# Nanobody substitutions against toluene-4-monooxygenase system protein D

The target is bacterial toluene-4-monooxygenase system protein D: MTLHAKYSGQNDPNEALHNNNVGPVVRAGDVAHAVVEAAEIDNPDKEIIVDDKLAYVRVMAEDELILKRETLEECLGRPFRMQDLEVNLSSFAGQIEMDSDRVRFYFKHHI

The starting nanobody, numbered sequentially along the chain: QVQLQESGGGSVQPGGSLTLSCAASGYTGGISFSGWFRQAPGKENEGVAAINLYTGVITYADSVKGRFTISRDNAKDTVYLRMNSLKPEDTAIYYCASLAYDRDTRIKRMYWGQGTQVTVSS

All structures and substitution effects described here are computed predictions, not measurements.

Round 1. What does A50S do? In the nanobody's CDR2, Ala50 only grazes the target's Ser90. Prediction: the effect is strongly positive, and this variant becomes the working design. Ser50 hydrogen-bonds to the backbone of Ser90, so a small added hydroxyl appears to turn a marginal contact into a specific one.

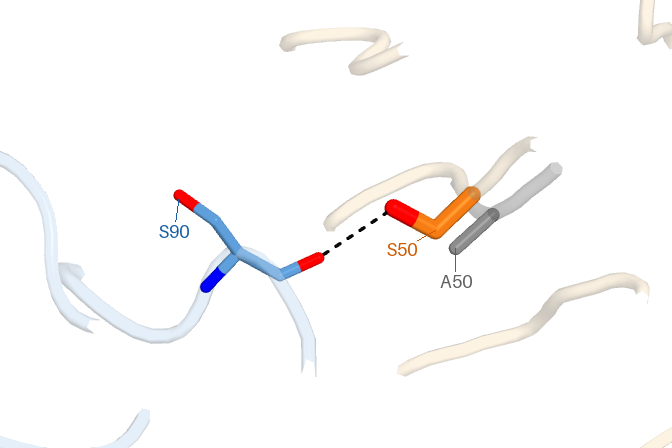
A50S beside target Ser90, with the old side chain in gray, the new one in orange and the target in blue. Only one of the repeated predictions is pictured each time, with dashes for its possible hydrogen bonds; the text goes by what most predictions agree on, which may be fewer bonds.

Round 2. How does V57S+I107Y fare? Val57 in CDR2 has no lasting target contact, while Ile107 in CDR3 rests against the target's Glu97. Prediction: a large negative effect. The pose shifts, Tyr107 lies against Met98 and Asp99 instead, and Ser57 finds no steady partner. The bulky ring may displace CDR3, but neither substitution is tested alone.

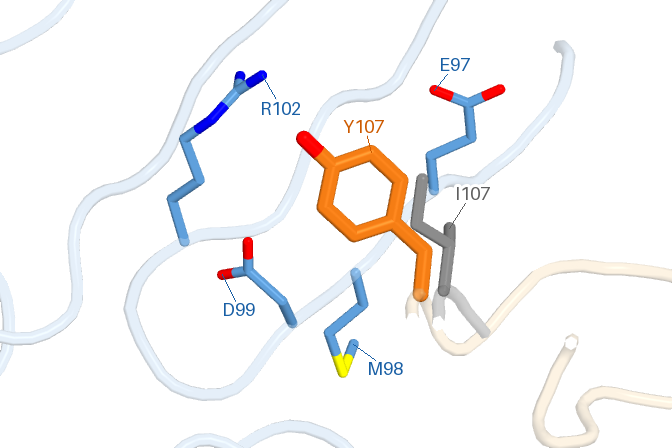
I107Y with target Glu97, Met98, Asp99 and Arg102.

Round 3. What happens with S32K+N52D? Ser32 in CDR1 hydrogen-bonds to the target's Glu86, and Asn52 in CDR2 to the backbone of Glu86, Val87 and Leu89. Prediction: the effect is strongly negative. The nanobody adopts a different pose in which neither new residue holds a contact, plausibly because two neighboring anchors go at once.

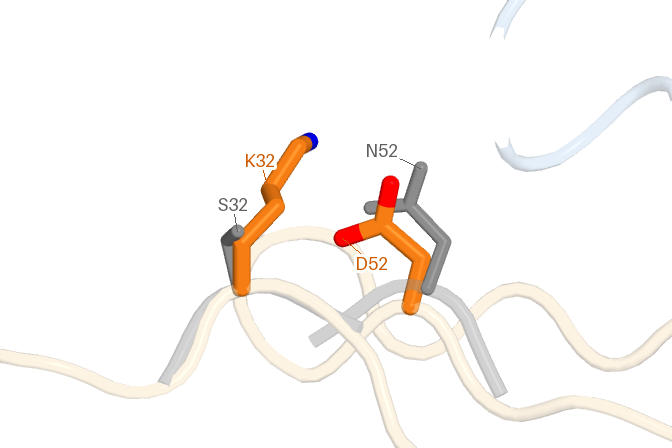
Close-up of S32K+N52D.

Round 4. What about K108R+M110H in CDR3? Lys108 forms a salt bridge with the target's Glu86, and Met110 nestles against Phe92 and Ile96. Their backbones hydrogen-bond to those of Met98 and Ile96, respectively. Prediction: sharply negative. No reliable pose emerges. Either side chain might disturb this backbone pairing, and their effects cannot be separated.

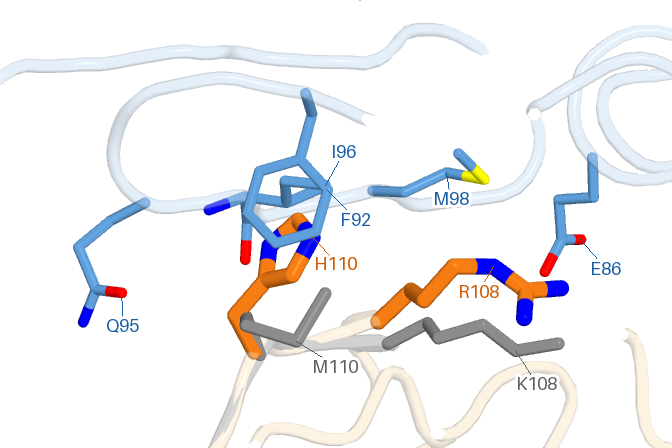
K108R+M110H with target Glu86, Phe92, Gln95, Ile96 and Met98.

Round 5. How does N52W play out? Asn52 holds the target's backbone at Glu86, Val87 and Leu89, where a helix runs into a loop. Prediction: the effect is heavily negative, and the placement becomes uncertain. Tryptophan is probably too large and cannot reproduce the amide's hydrogen bonds.

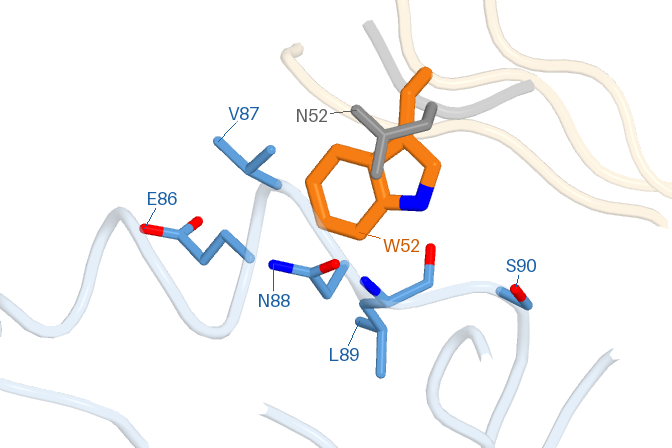
N52W with target residues Glu86 through Ser90.

Round 6. And N52F? This puts a smaller, nonpolar ring in place of the same backbone-binding asparagine. Prediction: another large negative effect, with no dependable pose. Phenylalanine's side chain has no donor or acceptor, which would leave the target's backbone groups without partners.

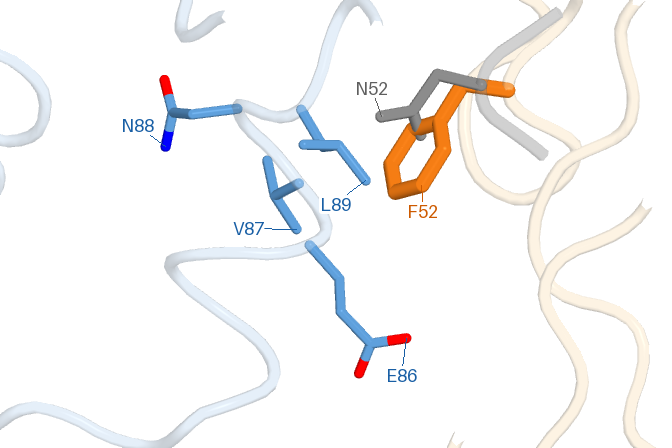
N52F with target residues Glu86 through Leu89.

Round 7. What does N52H bring? Here a polar ring replaces the amide bonded to the target's Glu86, Val87 and Leu89. Prediction: the effect is strongly negative. His52 touches Glu86 and Val87 and hydrogen-bonds to Glu86, but the backbone network disappears and the pose shifts. Framework Glu44 trades the target's Asn19 for Arg58, and the nanobody's Phe33 loses Phe92. Hydrogen-bond geometry seems to matter more than polarity alone.

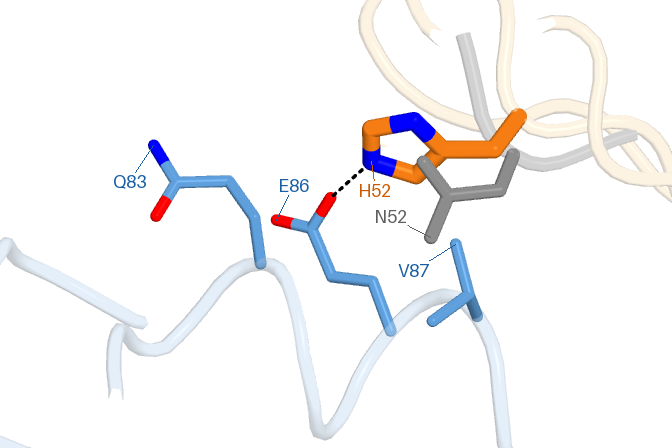
N52H with target Gln83, Glu86 and Val87.

Round 8. Where does N52I+Y54L lead? Alongside Asn52 and its backbone bonds, CDR2's Tyr54 lies against the target's Glu86 and Val87 and hydrogen-bonds to Glu86. Prediction: strongly negative, without a trustworthy pose. Both replacements remove hydrogen-bonding groups. Losing Asn52 could be enough, so this says little about Leu54.

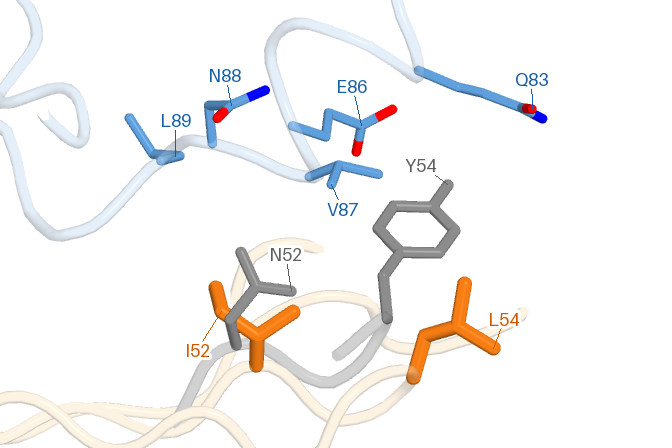
N52I+Y54L with target Gln83 and Glu86 through Leu89.

Round 9. What does S32R do? Ser32 offers a short hydroxyl to the target's acidic Glu86. Prediction: a large negative effect follows, and the complex has no well-defined arrangement. Arginine complements the charge but may be too long for a spot that serine already reaches.

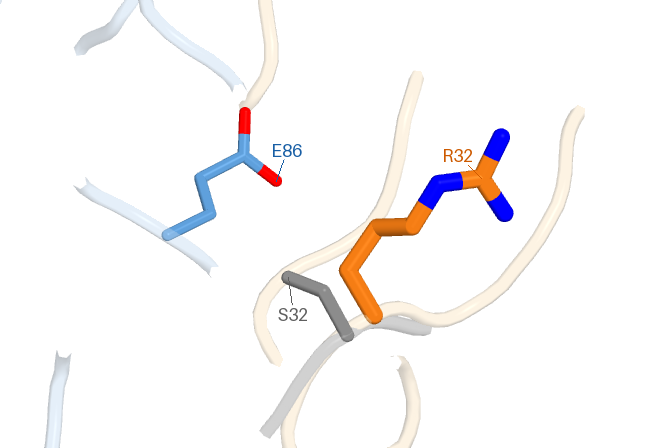
S32R with target Glu86.

Round 10. How does T55S+M110N fare? Thr55 in CDR2 just brushes the target's Val87, while Met110 contacts Phe92 and Ile96 and pairs with the Ile96 backbone. Prediction: the effect is positive, and both substitutions join the working design. Ser55 still only brushes Val87. Asn110 keeps methionine's contacts and adds hydrogen bonds to Gln95 and the backbone of Gly94 and Ile96. Framework Glu44 also gains a salt bridge to the target's Arg58. An amide should suit this exposed strand edge, though the gain belongs to the pair.

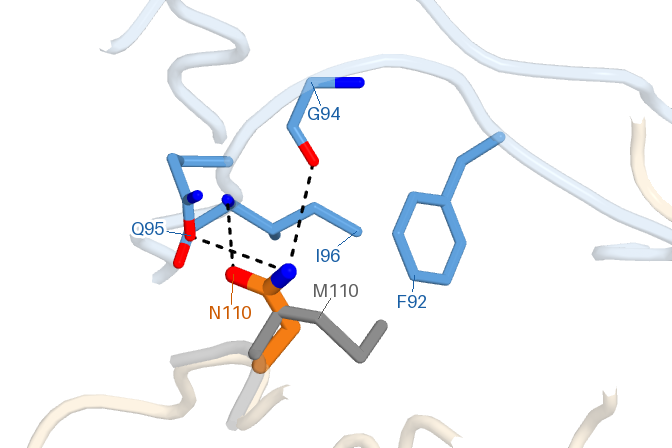
M110N with target Phe92, Gly94, Gln95 and Ile96.

Round 11. What about N52D alone? Asn52 still bonds to the target's backbone at Glu86, Val87 and Leu89, and also leans on Val87. Prediction: heavily negative, with no reliable placement. Aspartate has nearly the same shape, but lacks the amide donor and brings negative charge near Glu86. Size alone therefore seems unable to explain the preference for asparagine.

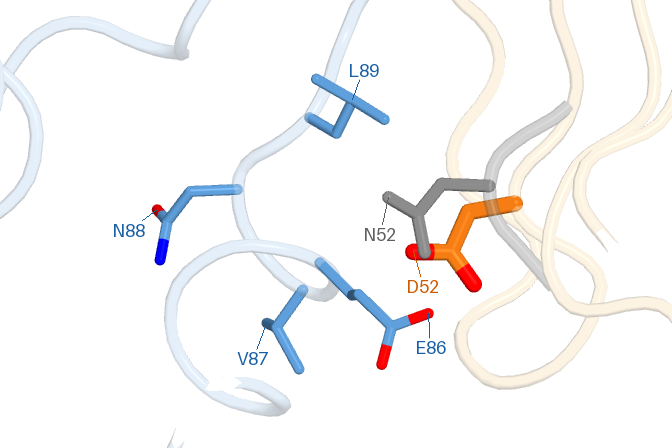
N52D with target residues Glu86 through Leu89.

Round 12. What happens with Y54R? Tyr54 now lies along the target's helix at Gln83, Glu86 and Val87. Prediction: a positive effect, so Arg54 is carried forward. It keeps all three contacts and adds a salt bridge to Glu86, although the nanobody's Asn110 loses its hydrogen bond to Gln95. Arginine's long chain can apparently cover the helix while delivering a complementary charge.

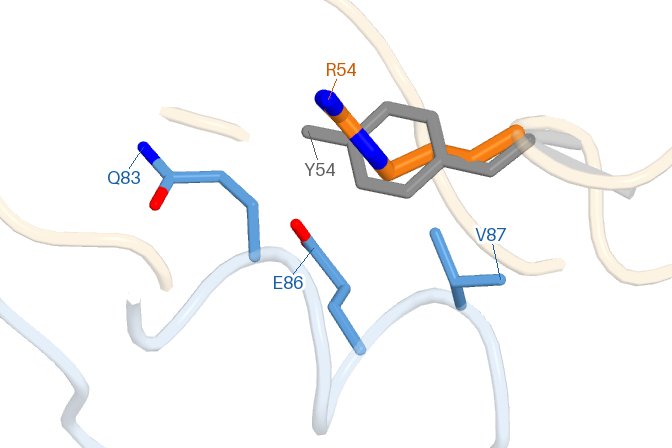
Y54R with target Gln83, Glu86 and Val87.

Round 13. How does S32R+L99H turn out? Ser32 touches and hydrogen-bonds to the target's Glu86, while Leu99 in CDR3 sits against Glu86 and Ile96. Prediction: the effect is strongly negative, and the pose is unresolved. S32R did the same by itself earlier, so histidine's share is unknown.

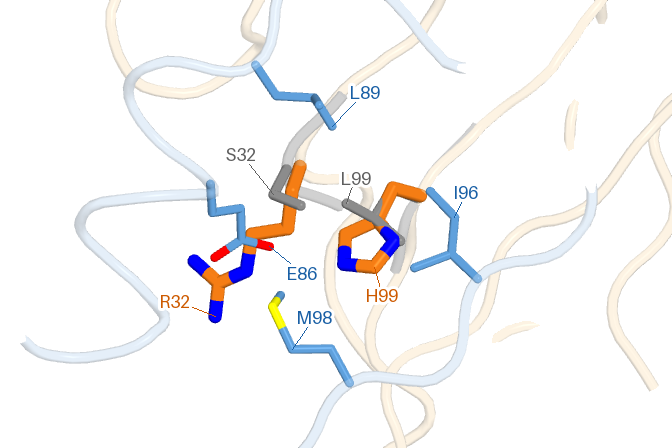
S32R+L99H with target Glu86, Leu89, Ile96 and Met98.

Round 14. What does S32K do by itself? It replaces the hydroxyl bonded to the target's Glu86 with a flexible, charged chain. Prediction: sharply negative. The pose shifts, and Lys32 touches Glu86 without a hydrogen bond or salt bridge, although Asn110 regains its bond to Gln95. As with arginine, the likely problem is too much length.

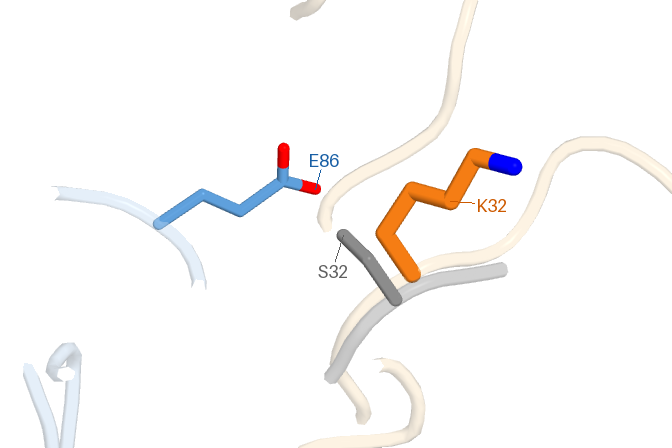
S32K with target Glu86.

Round 15. What comes of K108L? Lys108 lies against the target's Glu86, forms a salt bridge with it and pairs with the Met98 backbone. Prediction: the effect is positive, and Leu108 enters the working design. It loses the salt bridge but keeps the backbone bond and nestles against both Glu86 and Met98. The pose shifts, bringing the nanobody's Leu99 onto Phe92 and its Tyr101 into a hydrogen bond with Glu86. Better packing and this new partner for Glu86 may outweigh the lost charge pair.

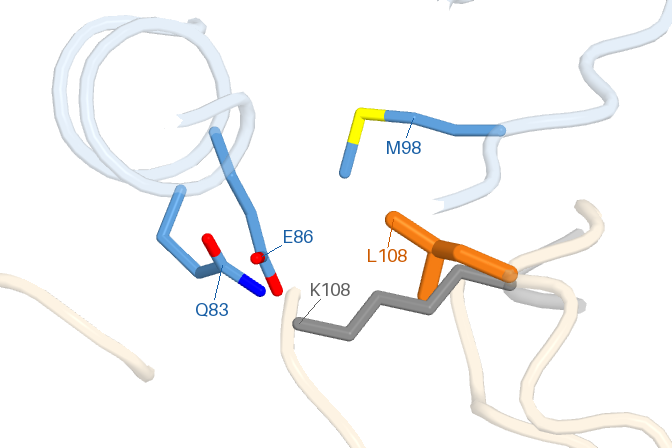
K108L with target Gln83, Glu86 and Met98.

Round 16. How does the reversion R54Y fare in this setting? Arg54 spans the target's Gln83, Glu86 and Val87 and forms a salt bridge with Glu86. Prediction: a negative effect. Tyr54 retains contact with Glu86 and Val87 but loses Gln83 and the salt bridge, supporting the idea that charge and reach both help here.

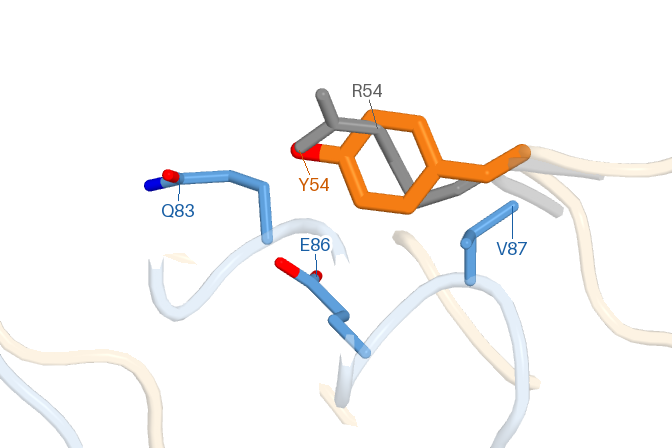
R54Y with target Gln83, Glu86 and Val87.

Round 17. What does L99T do? Leu99 rests against the target's hydrophobic Phe92 and Ile96. Prediction: the effect is negative. Thr99 reaches only Phe92, and the pose shifts, with framework Trp112 gaining a hydrogen bond to Gln95. The shorter, more polar side chain probably covers this patch less well.

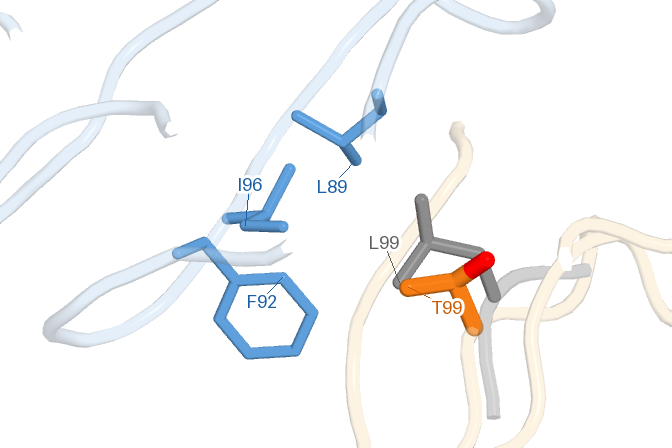
L99T with target Leu89, Phe92 and Ile96.

The best design overall comes from round 15 and carries A50S+Y54R+T55S+K108L+M110N. It is predicted to be far better than the starting nanobody, with a confidently modelled interface.

Its sequence: QVQLQESGGGSVQPGGSLTLSCAASGYTGGISFSGWFRQAPGKENEGVASINLRSGVITYADSVKGRFTISRDNAKDTVYLRMNSLKPEDTAIYYCASLAYDRDTRILRNYWGQGTQVTVSS

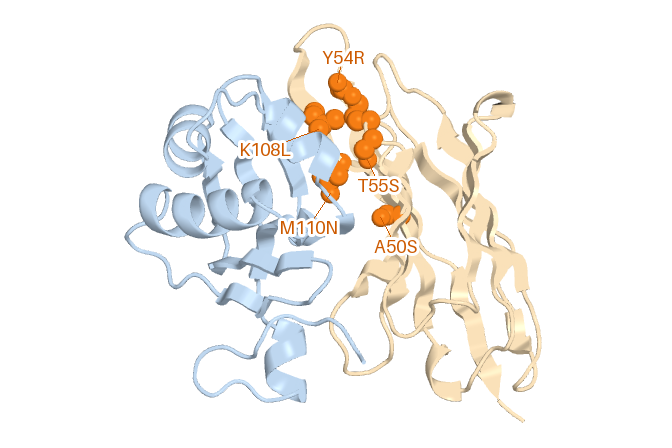
The final complex, with the target in pale blue, the nanobody in pale orange and the substituted side chains as orange spheres.

So what does this target want? Around its Glu86 and the backbone running to Ser90, the predictions favor small, well-placed polar side chains on the nanobody: serine at 32 and 50, and asparagine at 52. They also favor arginine at 54, where it can lie along the helix and pair with Glu86, which Tyr101 contacts too.

For the target's Phe92 and Ile96, they favor hydrophobic cover from Leu99, with Phe33, Phe37 and Trp112 also meeting Phe92. Along the strand edge from Gly94 to Met98, they favor retained backbone hydrogen bonds, leucine at 108 and probably asparagine at 110, which arrives only together with Ser55.

The predictions argue against long basic residues at 32, rings or aspartate at 52, and threonine at 99. Near this target's Glu86, a positive charge seems to help only where the side chain also fits.